Q: The target is a transglutaminase-like domain-containing protein from Geobacteraceae.

Target sequence: MKYVHISLMKARSDPFQELLFRLAHRFRCAILRSNPRTGRLITLRDFPVGACGDASLLLAKYLQVNGCGRPLYIVGKRNGLIHAWLQLGDLTIDITADQFDDQDAGVIVSAESAWHLSFNGKIYSVADFCLYDQLSAFELTKAYKVITRSL

Starting minibinder: MKEKLKELIEVFLEFEPDEKMKKIYYNFLSLLEEGELDEEEAERVFSYLKRVAAGYYFFGDKEFAEKFNKIIE

A: Every structure and outcome here is computed, with no laboratory measurement behind it.

Q: Would you keep or drop a candidate with Asp18→Gln, Glu40→Leu and Glu43→Ala?

A: Either way; predicted binding doesn't shift, so the parent sequence stays. Loop residue 18 leaves target Leu81 to hydrogen-bond with the target's Gln99 backbone, a bond binder Lys20 loses. Leu40 gives up a salt bridge to target Arg40, while binder Arg44 gains one to Glu139. These exchanges may cancel.

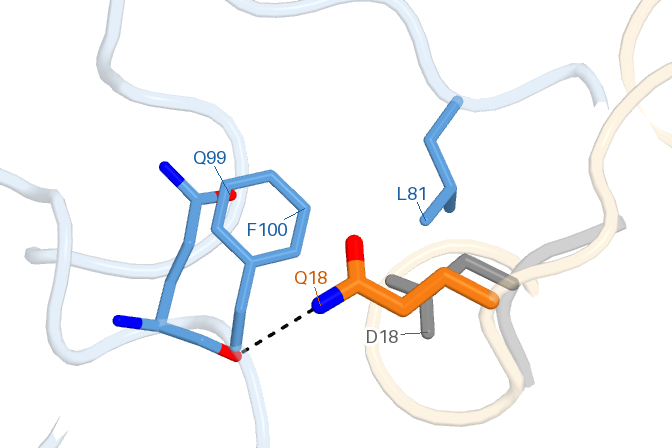
Asp18→Gln near Leu81, Gln99 and Phe100, with the old side chain gray, the new orange and target residues blue. These views use one predicted model apiece and draw its polar contacts as dashes; some don't hold up in repeat predictions, and the text doesn't count them.

Q: Do Pro17→Leu, Gly55→Pro and Phe58→Asn favour or disfavour binding?

A: They disfavour it in the prediction. Leu17 loses target Leu81, and Asn58 keeps target Tyr124 but loses Val75 and Lys122. Pro55 rests against target Val75 and Ile82, but proline lacks a backbone NH and may strain helix 3.

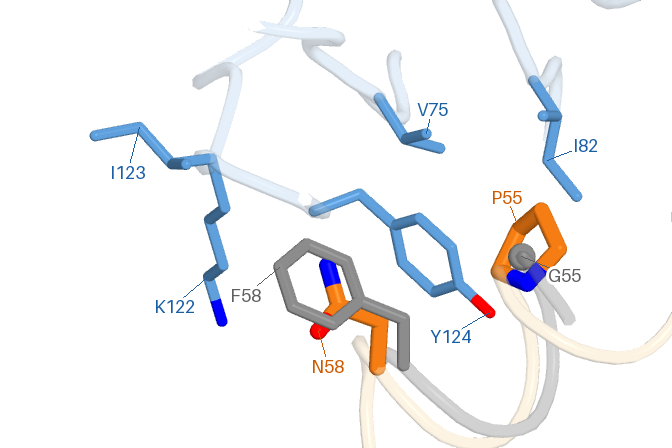
Phe58→Asn and Gly55→Pro near target Val75, Ile82 and Tyr124.

Q: Hypothetically, would Lys20→Glu, Glu43→Ile and Tyr56→Leu make binding worse or better?

A: Far worse, as modelled. In helix 2, Lys20 forms a salt bridge with target Asp101 and a hydrogen bond to the Gln99 backbone. Glutamate loses both and matches Asp101's charge, making it the likeliest cause. Ile43 and Leu56 keep their predecessors' contacts.

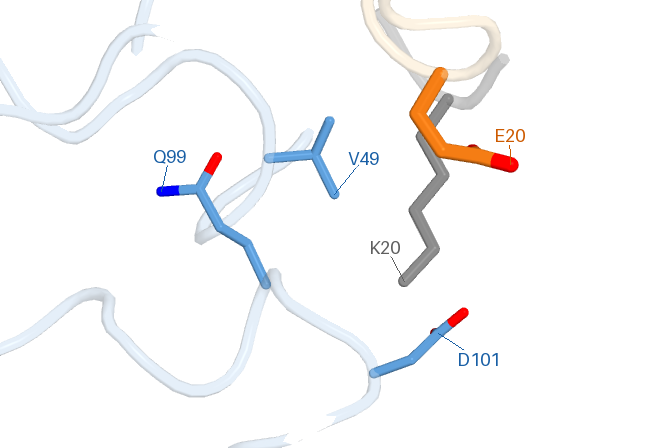
Lys20→Glu near target Val49, Gln99 and Asp101.

Q: Do Arg44→Gln, Ser47→Asn and Tyr48→Thr improve binding?

A: No, predicted binding is worse. Within helix 3, Gln44 loses a hydrogen bond to the target's Arg40 backbone, and Thr48 shifts from target Thr43 to Ile42. Asn47 adds a hydrogen bond to target Asp133, apparently too little compensation. Losing tyrosine's bulk may matter.

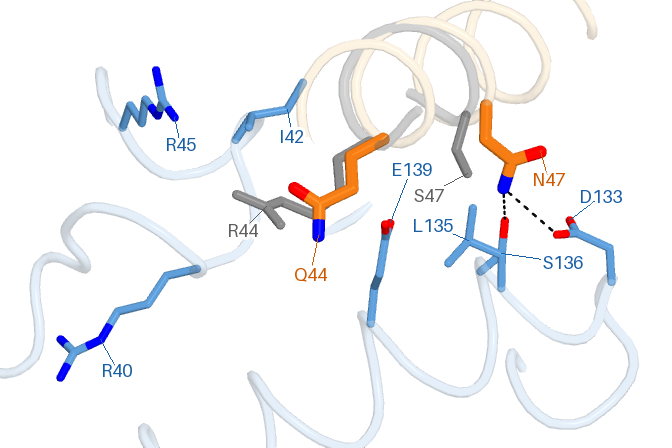
Arg44→Gln and Ser47→Asn near target Arg40, Asp133, Ser136 and Glu139.

Q: Would you keep or drop Ala54→Phe, Gly55→Pro and Phe59→Glu?

A: Drop them; predicted binding suffers badly. Phe59 covers target Val75, Gly76, Lys77 and Lys122, whereas glutamate reaches only Lys77. Phe54 merely retains target Tyr124. Lost packing and another helical proline could both contribute.

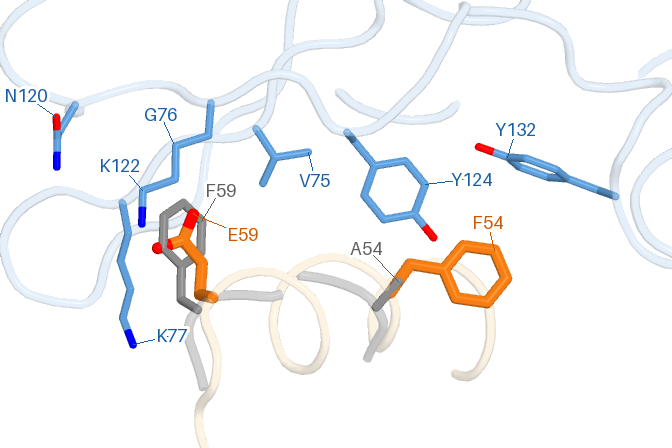
Phe59→Glu and Ala54→Phe near target Val75, Lys77 and Tyr124.

Q: How do Ile24→Lys, Gly55→Asp and Phe59→Met affect binding?

A: They favour it in the prediction, and this candidate becomes the parent sequence. In helix 2, Lys24 turns a nonpolar contact with target Asp46 into a salt bridge. Asp55 hydrogen-bonds to target Tyr73, which glycine doesn't reach. Flexible Met59 still covers the target's Val75–Lys77 strand, trading Lys122 for Ile82. Any of these could help.

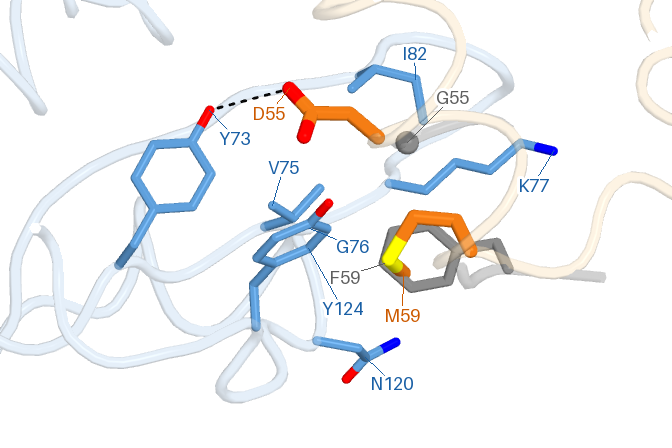
Phe59→Met and Gly55→Asp near target Tyr73, Val75, Lys77 and Ile82.

Q: Would Glu16→Asp, Val45→Ile and Asp61→Pro make binding worse or better?

A: Neither, by prediction. Residue 16 is peripheral, and Ile45 sits against target Ile42 as valine does. Pro61 loses a salt bridge to target Lys77, perhaps offset by a new backbone hydrogen bond from binder Gly60 to that lysine.

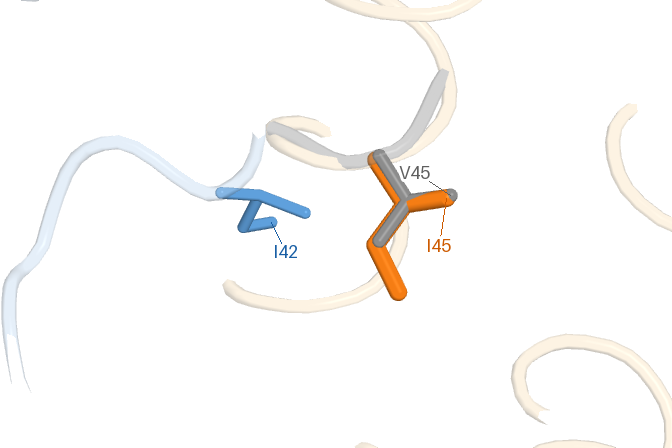
Val45→Ile beside target Ile42.

Q: Does binding go up with Asp55→Met, Tyr56→Leu and Phe58→Ala?

A: No, it is expected to stay about the same. Met55 exchanges the hydrogen bond to target Tyr73 for nonpolar contact with Ile82, which Leu56 also touches. Ala58 keeps only target Tyr124, so the ring at 58 seems dispensable in this combination.

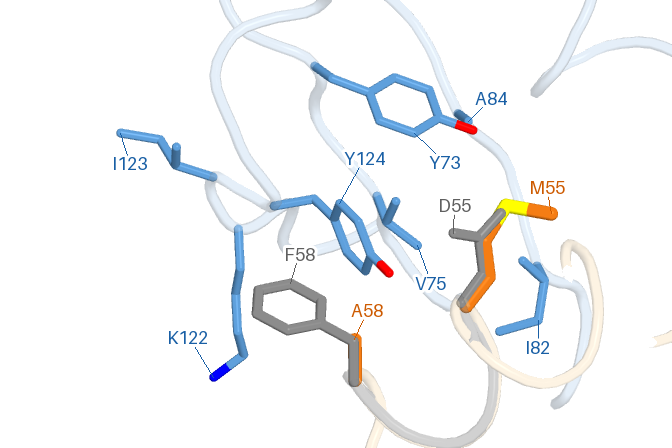
Asp55→Met and Phe58→Ala near target Tyr73, Val75, Ile82 and Tyr124.

Q: Would you keep or drop Lys24→Met, Glu41→Lys and Phe58→Tyr?

A: Drop them; modelled binding falls sharply. Met24 cannot form the salt bridge to target Asp46, a plausible cause. Tyr58 hydrogen-bonds to the target's Ile123 backbone but loses Val75. Residue 41 has no lasting contact either way, though its charge is reversed.

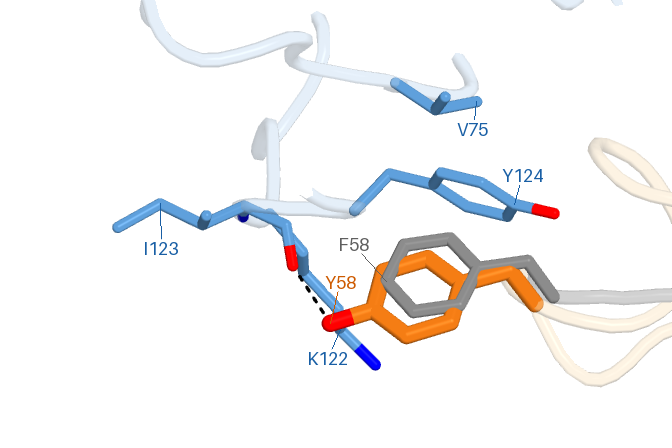
Phe58→Tyr near target Val75, Lys122, Ile123 and Tyr124.

Q: Do Glu41→Gln, Arg44→Ala and Ala54→Gln favour or disfavour binding?

A: They favour it, as computed, and become part of the parent sequence. Gln41 now lies against target Arg40 and Ile42, while Ala44 removes a positive charge beside that arginine, probably easing repulsion. Gln54 only grazes the target. Binder Lys24 also gains hydrogen bonds to the target's Thr43 and Val49 backbones. No single mutation can take the credit.

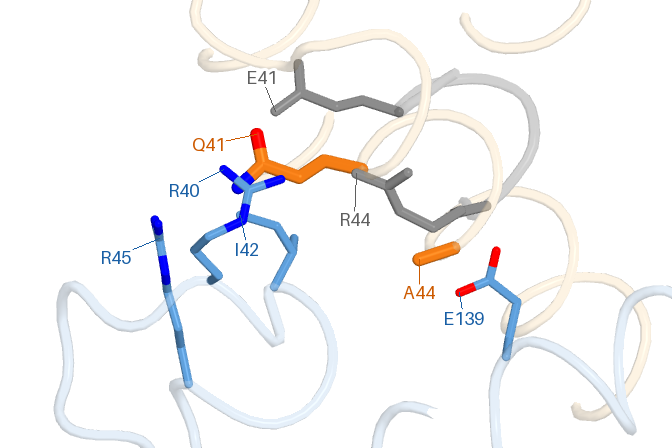
Arg44→Ala and Glu41→Gln near target Arg40, Ile42 and Glu139.

Q: Would Asp18→Lys, Met21→Phe and Leu37→Ile make binding worse or better?

A: Neither, in the model. Lys18 keeps target Leu81, and Ile37 keeps Ile42. The ring of Phe21 reaches target Leu81, Gln99 and Phe100 but leaves Gly50, and binder Lys20 slips off Val49. Broader contact brings no apparent gain.

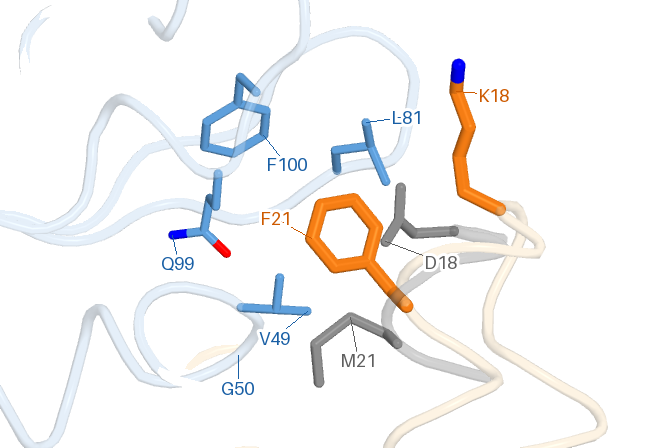
Met21→Phe and Asp18→Lys near target Val49, Leu81 and Phe100.

Q: Do Asp38→Lys, Glu43→Asp and Phe46→Gln strengthen binding?

A: No, predicted binding holds level. Loop residue 38 loses its salt bridge to target Arg40, and Gln46 loses target Leu135, suggesting neither contact is essential. The shorter Asp43 may ease repulsion from target Glu139.

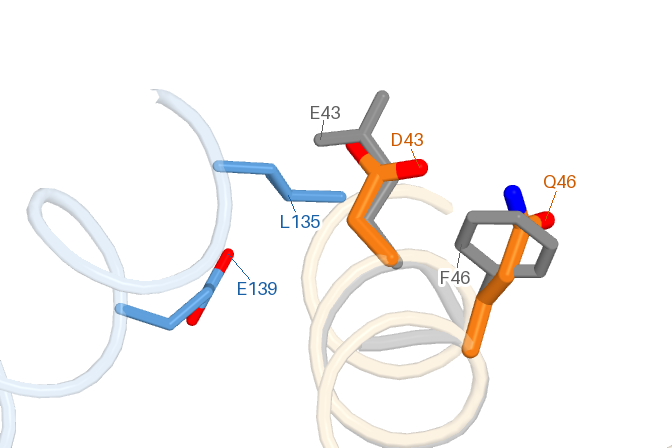
Glu43→Asp and Phe46→Gln near target Leu135 and Glu139.

Q: Would you keep or drop Glu19→Pro, Tyr56→Val and Met59→Gln?

A: Either way; computed binding doesn't shift. Residue 19 stays off the interface, and the smaller Val56 only brushes target Ile82. Gln59, similar in length to methionine, preserves its contacts and hydrogen-bonds to the target's Val75 backbone.

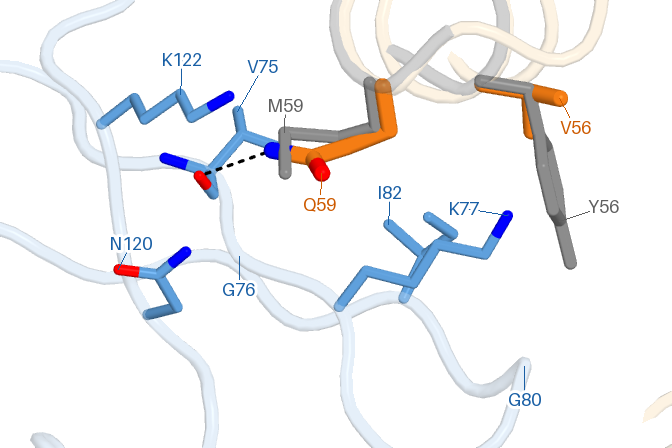
Met59→Gln and Tyr56→Val near target Val75, Lys77 and Ile82.

Q: Do Lys24→His, Asp55→Tyr and Met59→Gln favour or disfavour binding?

A: They are predicted to do neither. His24 loses lysine's backbone bonds and replaces the salt bridge to target Asp46 with a hydrogen bond. Tyr55 still hydrogen-bonds to target Tyr73 and adds Ile82, perhaps compensating for Gln59, which here touches only Lys77.

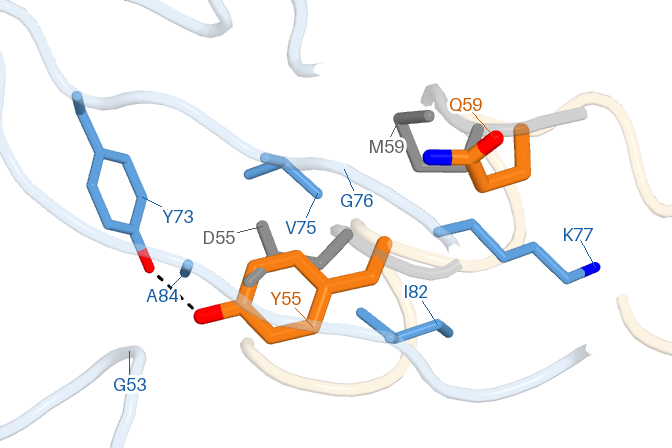
Asp55→Tyr and Met59→Gln near target Tyr73, Val75, Lys77 and Ile82.

Q: Would Lys24→Tyr, Val52→Asp and Tyr56→Ile make binding worse or better?

A: Neither, as predicted. Tyr24 loses the salt bridge but still hydrogen-bonds to the target's Thr43 backbone and lies across Asp46, Val49 and Gly50, so a positive charge seems optional here. Residue 52 stays clear of the target, and Ile56 keeps Ile82.

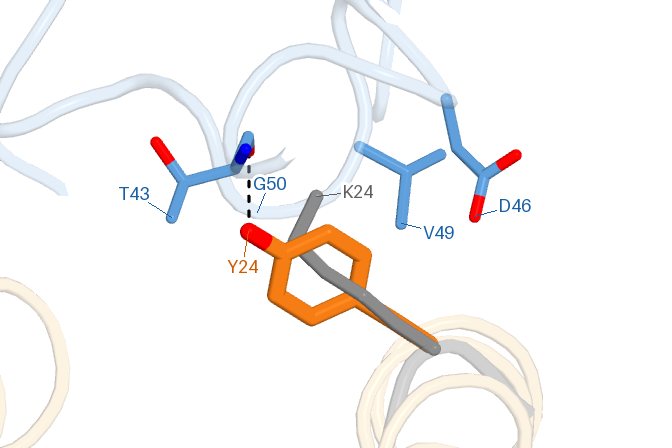
Lys24→Tyr near target Thr43, Asp46, Val49 and Gly50.

Q: Is binding better with Asp18→Gly, Asp38→Ser and Glu43→Ile?

A: No, the prediction stays about the same. Gly18 nearly loses target Leu81, and Ser38 loses the salt bridge to target Arg40. Ile43 removes a negative charge near target Glu139 and settles against Leu135, possibly balancing those losses.

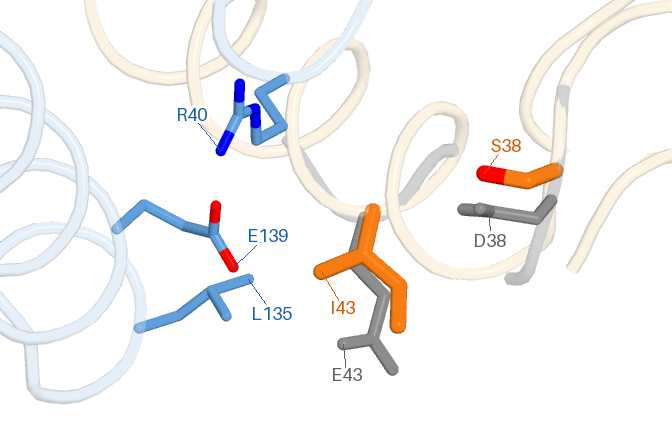
Glu43→Ile and Asp38→Ser near target Arg40, Leu135 and Glu139.

Q: Which candidate is best overall?

A: The one carrying Ile24→Lys, Glu41→Gln, Arg44→Ala, Ala54→Gln, Gly55→Asp and Phe59→Met. Its modelled interface is confident, and it is predicted to bind far better than the start.

Final sequence: MKEKLKELIEVFLEFEPDEKMKKKYYNFLSLLEEGELDEEQAEAVFSYLKRVAQDYYFMGDKEFAEKFNKIIE

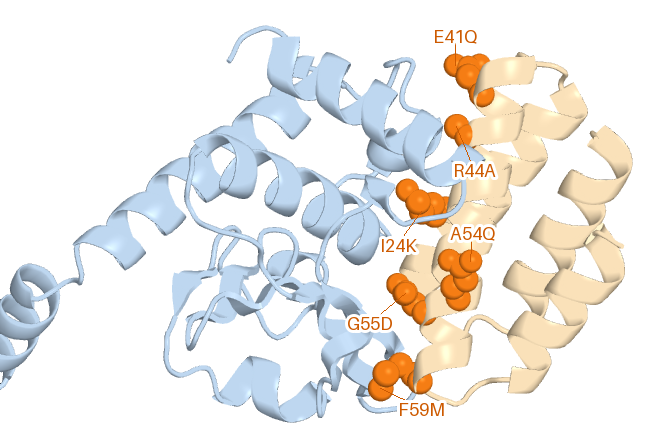
The final complex, with the target pale blue, the binder pale orange and mutated side chains as orange spheres.

Q: What does this target want from a binder?

A: The predictions favour lysine at binder position 20, facing target Asp101, and a hydrogen-bonding side chain at 24, near target Asp46: lysine, with histidine or tyrosine tolerated. Near target Arg40, they favour neutral Gln41 and small Ala44.

Along the target's strands, they favour methionine or glutamine at 59, and aspartate or tyrosine at 55 to meet Tyr73, though methionine also serves there. Positions 18, 38, 43 and 56 appear permissive.

The best candidate also retains Phe28 against target Ile42, Tyr48 against Thr43, and Arg51 paired with Asp54, though their individual contributions are untested.

Since mutations come in groups, the warnings are inferences: the predictions argue against glutamate at 20 or 59, methionine at 24, proline at 55 and possibly a small residue at 48.